Side-chain changes in a minibinder against a Bacillota exonuclease

How does a small protein hold a surface where greasy side chains, charges and exposed backbone lie side by side? That is the problem at this site on a Bacillota exonuclease: covering hydrocarbon releases water, but covering a polar group takes away partners that need replacing.

Here is the target: MVEHRFLAIDFEIANRNMASACSVGIVVFEDGVLVEQFYHLIKPHPTLRRFDEDFIDIHHITPDDVADACEFDALWPSLKPYFEDTYCVAHNAAFDAKVLVSLMNLYDLEDRAFYFVDTVKLSRKVFRFLPNHKLNTVAQALQLNLDHHHALSDSIAAASIVNQLMVLASEFEVKSLCETLGVGIERYVTWE

And here is the starting binder, 64 residues long: MVDFKPFDFSKESNEESIKKVKEALGMTEEEFDKFQEALKSGDYDAADKVLGRAIHRRAEELLQ

Predicted structure:
Amino acid sequence: MVEHRFLAIDFEIANRNMASACSVGIVVFEDGVLVEQFYHLIKPHPTLRRFDEDFIDIHHITPDDVADACEFDALWPSLKPYFEDTYCVAHNAAFDAKVLVSLMNLYDLEDRAFYFVDTVKLSRKVFRFLPNHKLNTVAQALQLNLDHHHALSDSIAAASIVNQLMVLASEFEVKSLCETLGVGIERYVTWE
Amino acid sequence: MVDFKPFDFSKESNEESIKKVKEALGMTEEEFDKFQEALKSGDYDAADKVLGRAIHRRAEELLQ
């Protein structure tokens, strides 16, 4: 693992199936600097192309928006290098980790593990005064501007939470930050 | 898009980054030191009280 590097990721999904991703946002931080960012619409798998209106109301991605996008299996070769030896960060990490693993399994892409840090759990340790730990609530407390429910914007916000906590705790590696805050790094594996 | 400036963690940037976070959140040196001491001892309730006061004070300032 590259200890001064982390990747923040956010998915939006079309329906309740965890493999129904319709967008992905990724940012990579190295030594506190945003070094990579990636945003792409995703055309869901043919069996998962129903878009629920409740989800459209949240993220504003429609079937027409993704009509010419590639599916996740075509996108994965472009994403794979970002995940090599890298901790993943997400707000409510179990959700994005399950989306990712479900996509990997759906397309039979590869057997591997992903290591996630949940910024909700970090926030619950340090920001106990907040009424809730939703991304926009935490971002507002840290004076971060964000475009709610956009995968890239939400990824930047999650990465910024980690970045600010690293400075506040004077713990500049993901592992040492998690140790100091008493938050576990969660392992998710494909096909298991 | 999110209006965001990441902190550079280089040797000199660590001290500069700490200064910028304190300024953004309106934390005094004493508050920051108390926050750090609470974290090191695992007293997350104490850390929360220090940080929460600073954030609420700053939020009220920005509304004016």

Every structure and outcome here is computed rather than measured, so each verdict on binding is a prediction from a modelled interface. Changes are always to the binder, and each candidate is compared with the reference, the best design so far.

We begin with p.Tyr44Arg + p.Asp45Ile, in helix 3. Tyr44 lies against target Lys125 and Leu181 and hydrogen-bonds to the Thr180 backbone, while Asp45 forms a salt bridge with target Arg128. Introduced into this binder, the pair is predicted to impair binding severely. No reliable placement emerges. Trading a salt bridge for extra positive charge beside two basic residues may be responsible.

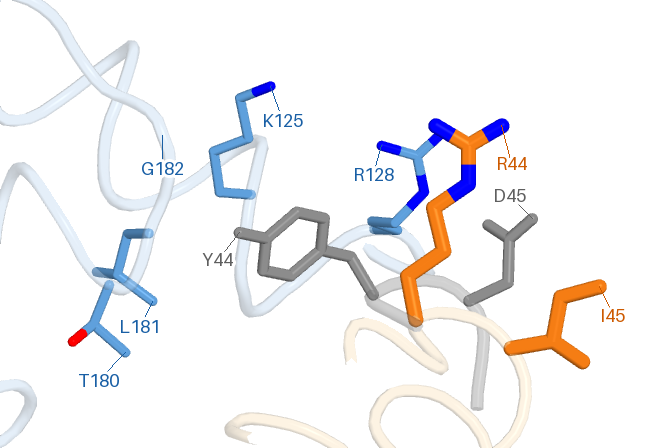
Here p.Tyr44Arg + p.Asp45Ile appears near target Lys125, Arg128 and Leu181, with old side chains gray, new ones orange and target residues blue. Here and below, any dashes link polar atoms that lie close in one sampled model; some don't hold up in repeat predictions, and the text doesn't count them.

Next is p.Leu25Glu + p.Arg58His. Leu25, in helix 1, rests on target Leu168, and Arg58, in helix 3, grazes target Gln143. Within the binding region, these changes disfavor predicted binding. The binder's position becomes uncertain. A carboxylate would suit a leucine neighbor poorly, though neither change is tested alone.

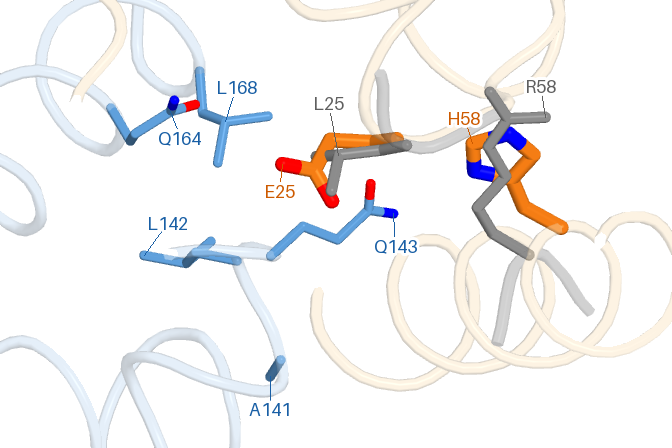
The changes p.Leu25Glu + p.Arg58His, with target Leu142, Gln143 and Leu168.

Now take p.Pro6Asn, in the opening loop, where proline contacts target Phe29. This variant's predicted affinity rises sharply, and it becomes the reference. Asn6 only brushes target Gly32, but binder Met1 gains target Gln143 and Leu144, and binder Phe7 settles against Gly32 while leaving target Gln164. Removing proline's rigid ring probably lets the loop rearrange.

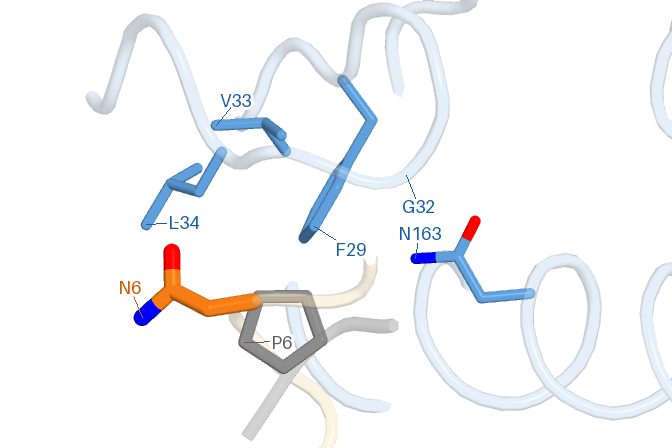
The change p.Pro6Asn, with target Phe29 and Gly32.

In helix 1, p.Val21Ile enlarges a residue seated on target Val167 and Leu168. It appears detrimental to modelled binding. Isoleucine also reaches target Gln164, but binder Phe9, Ile18 and Met27 lose contact with target Asn163, Val167 and Leu168, respectively. The added bulk may prop its neighbors away.

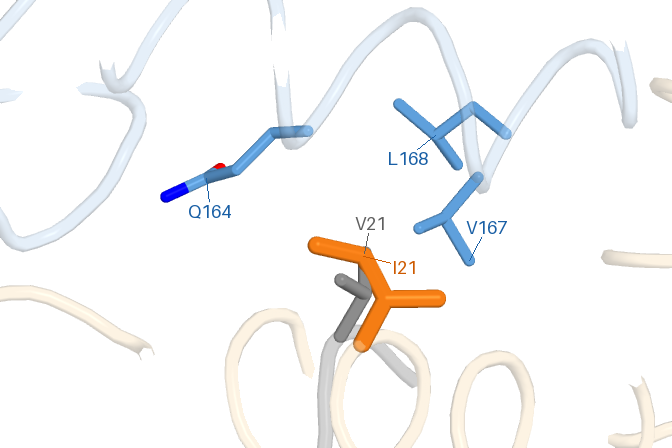
The change p.Val21Ile, beside target Gln164, Val167 and Leu168.

Consider p.Ile18Val + p.Gln36Lys. Ile18, in helix 1, touches target Val167, and Gln36, in helix 2, hydrogen-bonds to target Ser170 and the Leu168 backbone. Together they are expected to impair binding. Both replacements merely skim those partners, plausibly because valine is shorter and lysine cannot both donate and accept hydrogen bonds as an amide does.

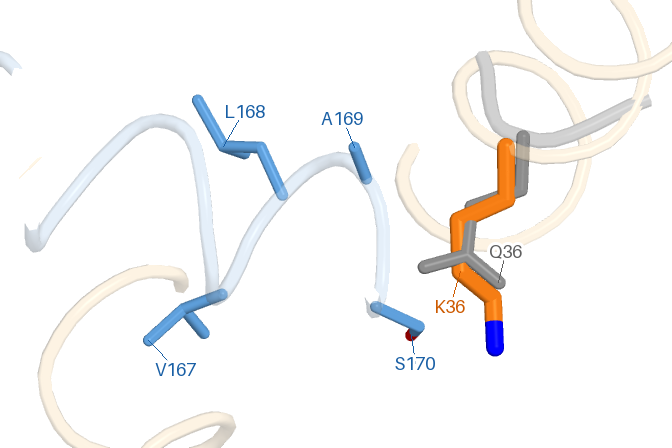
The change p.Gln36Lys, with target Leu168 and Ser170.

With p.Arg58Lys, we revisit the arginine that grazes target Gln143. Its influence on predicted binding is about neutral, and the reference stays. Lysine makes no lasting contact, which suggests that the original touch contributes little.

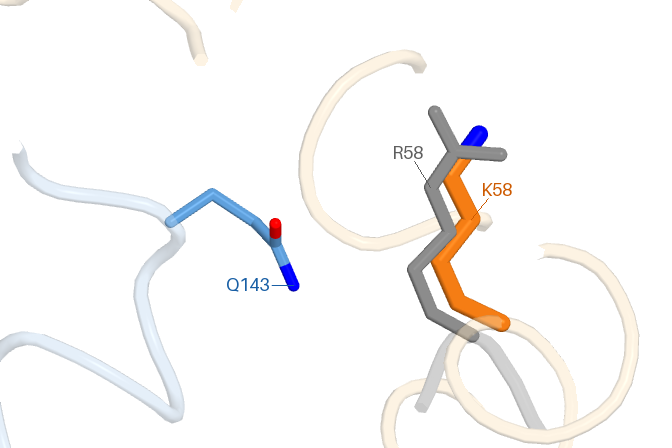
The change p.Arg58Lys, near target Gln143.

Then comes p.Phe7Arg + p.Leu39Met. Loop residue Phe7 covers target Gly32, Asn163 and Val167, with a backbone hydrogen bond to Gly32. Leu39, in helix 2, meets target Ala169 and Leu181. Computed affinity drops steeply. There is no dependable bound arrangement to inspect, but putting a charge in place of a ring against valine is a plausible cause.

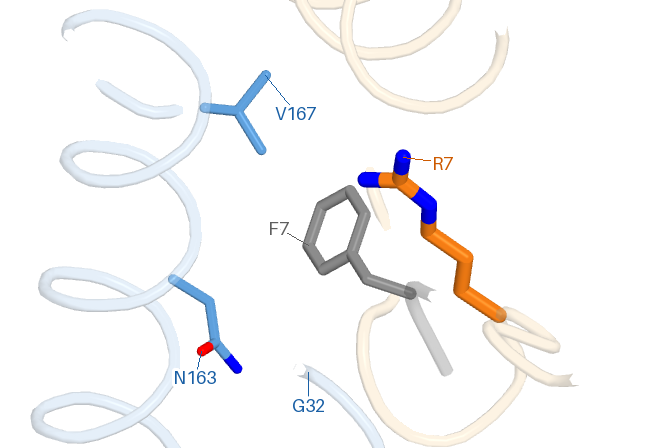
The change p.Phe7Arg, laid onto the earlier design's pose, with target Gly32, Asn163 and Val167.

The candidate p.Val21Ala trims the valine on target Val167 and Leu168. It appears highly detrimental to predicted binding. Alanine scarcely reaches either, and binder Met27 again loses Leu168. Since isoleucine also fares worse, this spot seems sized for valine.

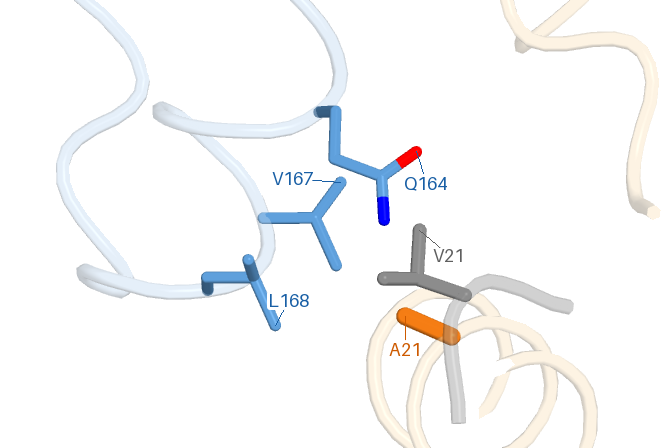
The change p.Val21Ala, beside target Val167 and Leu168.

Now for p.Met1Thr + p.Leu25Gly. Met1, at the loop's tip, contacts target Gln143, Leu144 and Asn145, while Leu25 spans target Leu142 and Leu168. In this binder, the pair greatly impairs modelled binding. The complex has no trustworthy geometry. Glycine removes a hydrophobic side chain and may loosen helix 1, although the threonine could contribute too.

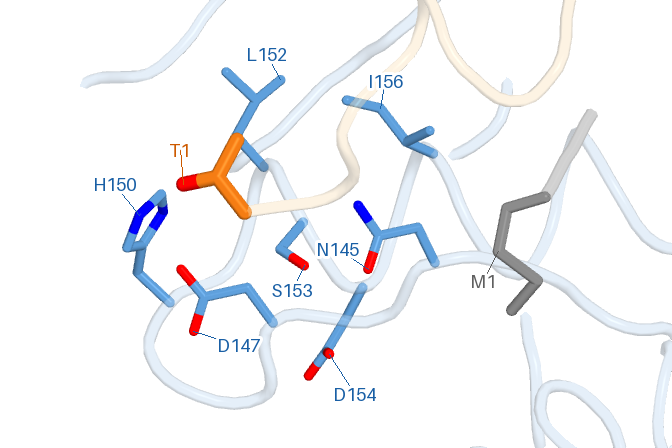
The change p.Met1Thr, laid onto the earlier design's pose, with target Asn145, Ser153 and Ile156.

Further along the loop is p.Asp8Met + p.Phe9Leu. Asp8 brushes target Asp31. Phe9 makes a backbone hydrogen bond to that residue and nestles among target Asp31, Gly32, Asn163, Met166, Val167 and Phe172. These changes disfavor computed binding. Met8 finds target Phe29, Ser160, Asn163 and the Leu34 backbone, but Leu9 only skims target Val33 and Leu34. The loop's new contacts apparently cannot repay vacating the phenylalanine's site.

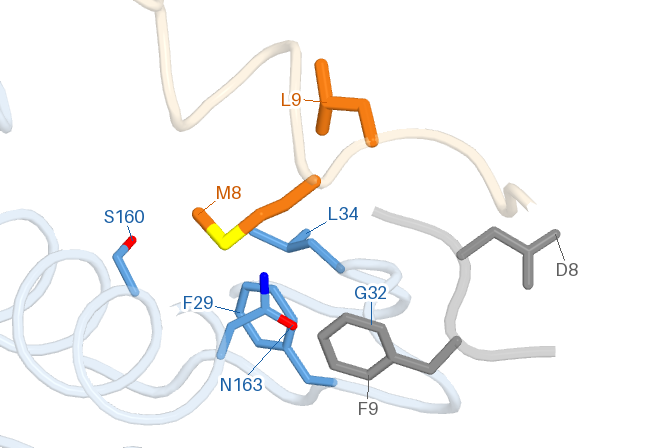
The changes p.Asp8Met + p.Phe9Leu, with the old binder laid onto the new pose, near target Phe29, Leu34 and Asn163.

In p.Phe4Leu + p.Phe9Leu, that same ring is replaced along with loop residue Phe4, which touches target Leu144 and Gln164. Predicted affinity decreases greatly. Leu4 moves to target Ile156. Leu9 keeps target Gly32, Val167 and Phe172 and shifts its backbone bond to Gly32, but loses Asp31, Asn163 and Met166. Leucine probably covers too little of this surface.

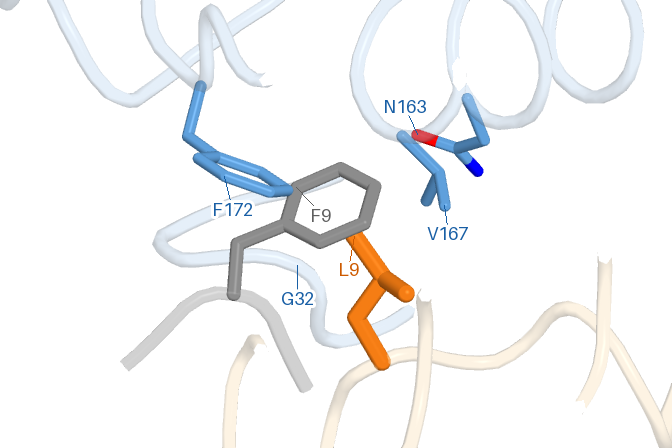
The change p.Phe9Leu, with the old binder laid onto the new pose, near target Gly32, Val167 and Phe172.

Turn to p.Lys40Arg + p.Tyr44Phe. Lys40, in helix 2, has no stable partner, and Tyr44 meets target Lys125, Thr180 and Leu181. The pair appears beneficial to predicted binding and is carried forward. Phe44 lies against target Arg128 and Leu181 without the Thr180 hydrogen bond, while Arg40 stays unengaged in this model. The ring seems sufficient without its hydroxyl, but the gain cannot be assigned to either change.

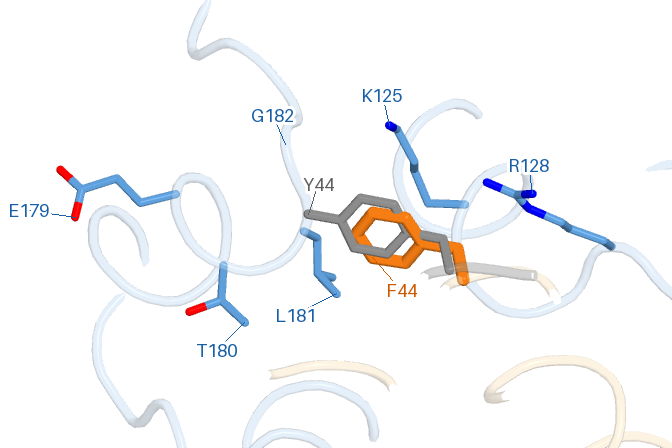
The change p.Tyr44Phe, with target Lys125, Arg128, Thr180 and Leu181.

Next we have p.Phe7Leu + p.Ile55Met. Phe7 covers target Gly32, Asn163 and Val167, and Ile55, in helix 3, contacts target Phe129 and Ala141. Introducing both is predicted to impair binding badly. Met55 keeps the same partners, whereas Leu7 loses Val167 and forms backbone bonds with target Gly32 and Val33. Binder Leu25 and Met27 also lose contacts, so a shifted loop may disturb packing further away.

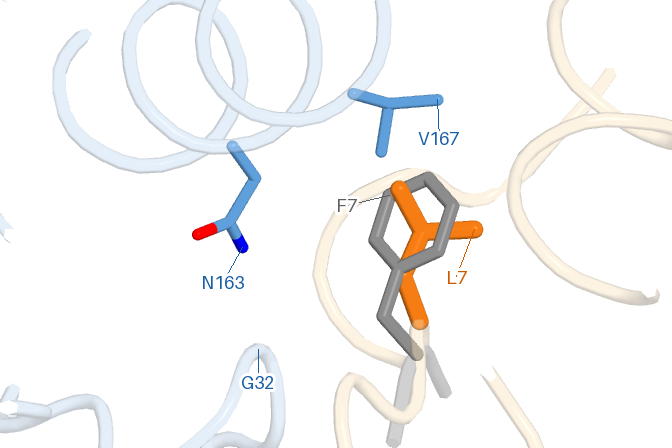
The change p.Phe7Leu, with target Gly32, Asn163 and Val167.

In helix 1, p.Ala24His replaces an alanine that just reaches target Gln143. It has an essentially neutral influence on modelled binding and is not kept. Histidine leans on Gln143 and hydrogen-bonds to the target Leu142 backbone, perhaps only repaying the cost of shedding water.

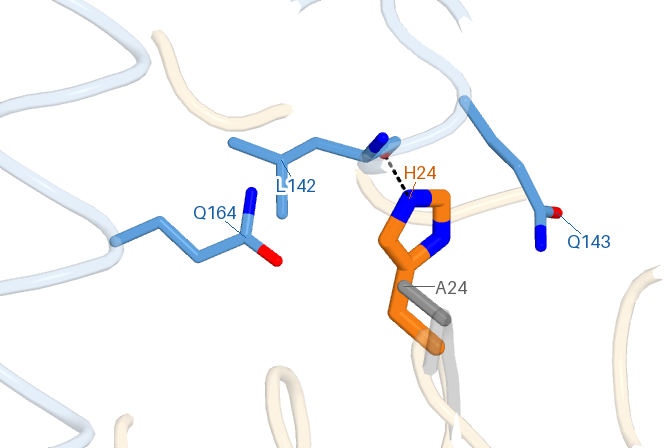
The change p.Ala24His, beside target Leu142 and Gln143.

The candidate p.Ala24His + p.Asp48Ser pairs that change with one in helix 3, where Asp48 touches target Arg128 and Phe129 and hydrogen-bonds to their backbones. Predicted affinity increases, and both changes enter the reference. His24 repeats its contacts, Ser48 bonds to the backbones of target Val126 and Arg128, and binder Leu51 gains target Phe129. Since histidine alone is neutral, serine likely matters, alone or with it, perhaps because a small uncharged group fits better against backbone.

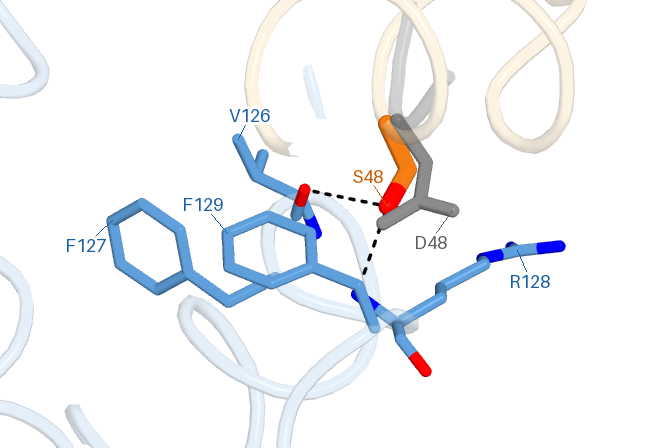
The change p.Asp48Ser, with target Val126, Arg128 and Phe129.

Now consider p.Lys5Leu + p.Glu61Arg. Loop residue Lys5 rests on target Leu34, and Glu61, in helix 3, has no regular partner. The pair appears beneficial to computed binding and is retained. Leu5 only grazes target Gln164 and Arg61 stays free, so their own contacts do not explain the result. The effect may be indirect, as binder Phe4 picks up Leu34, and binder Phe7 and Val21 reach Gln164.

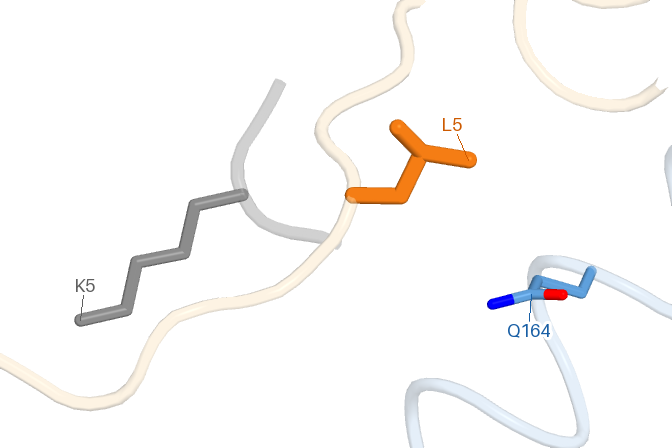
The change p.Lys5Leu, with the old binder laid onto the new pose, near target Gln164.

Take p.Asp8Gly + p.Phe35Tyr. Asp8 lightly touches target Asp31 and Val33, and Phe35, in helix 2, bridges target Val126 and Leu168. Once introduced, these changes are expected to impair binding. Gly8 remains peripheral, and Tyr35 keeps Leu168 but loses Val126. A hydroxyl may fit this nonpolar spot poorly, or glycine may slacken the loop.

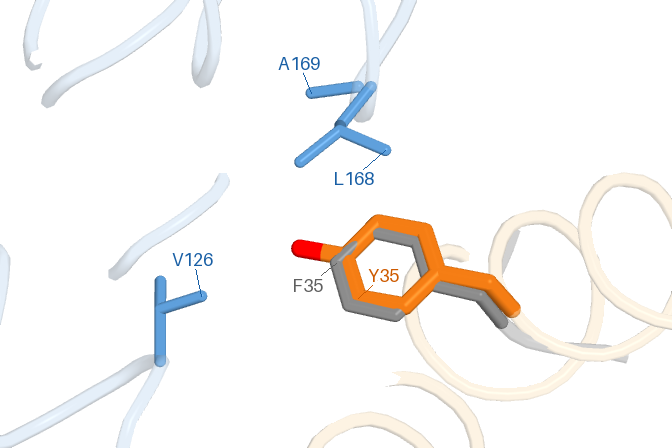
The change p.Phe35Tyr, with target Val126 and Leu168.

The best design overall therefore carries p.Lys5Leu + p.Pro6Asn + p.Ala24His + p.Lys40Arg + p.Tyr44Phe + p.Asp48Ser + p.Glu61Arg. It is predicted to bind far better than the start, with a confidently modelled interface.

Its sequence is: MVDFLNFDFSKESNEESIKKVKEHLGMTEEEFDKFQEALRSGDFDAASKVLGRAIHRRAERLLQ

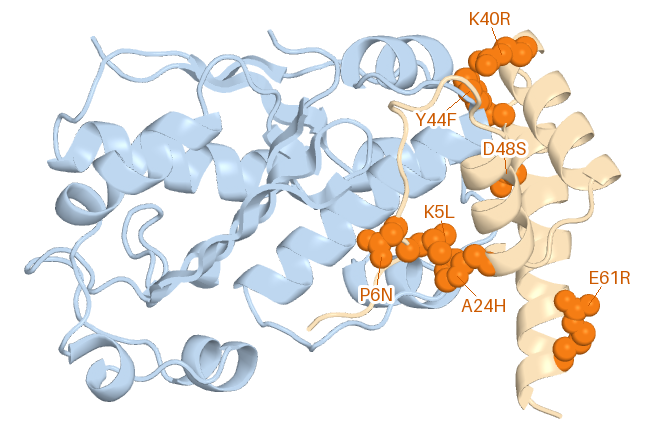
The whole final complex, with the target pale blue, the binder pale orange and side chains that differ from the start as orange spheres.

So what does this target want? The predictions favor hydrophobic cover around target Val167 and Leu168, supplied by the binder's aromatic Phe7, Phe9 and Phe35, aliphatic Ile18 and Leu25, and a closely fitting Val21. Binder Leu39 and Phe44 cover target Leu181, and binder Leu51 and Ile55 cover target Phe129.

Around those patches, the models favor an opening loop with asparagine rather than proline at position 6, and hydrogen bonds to target backbone from binder Gln36 and Ser48, accompanied by His24. In the final model, binder Asp45 and Arg40 form salt bridges with target Arg128 and Glu171, respectively. Although much of the evidence comes from paired changes, the predictions argue against shrinking the loop's rings, resizing binder Val21, or placing charge or glycine in the hydrophobic face.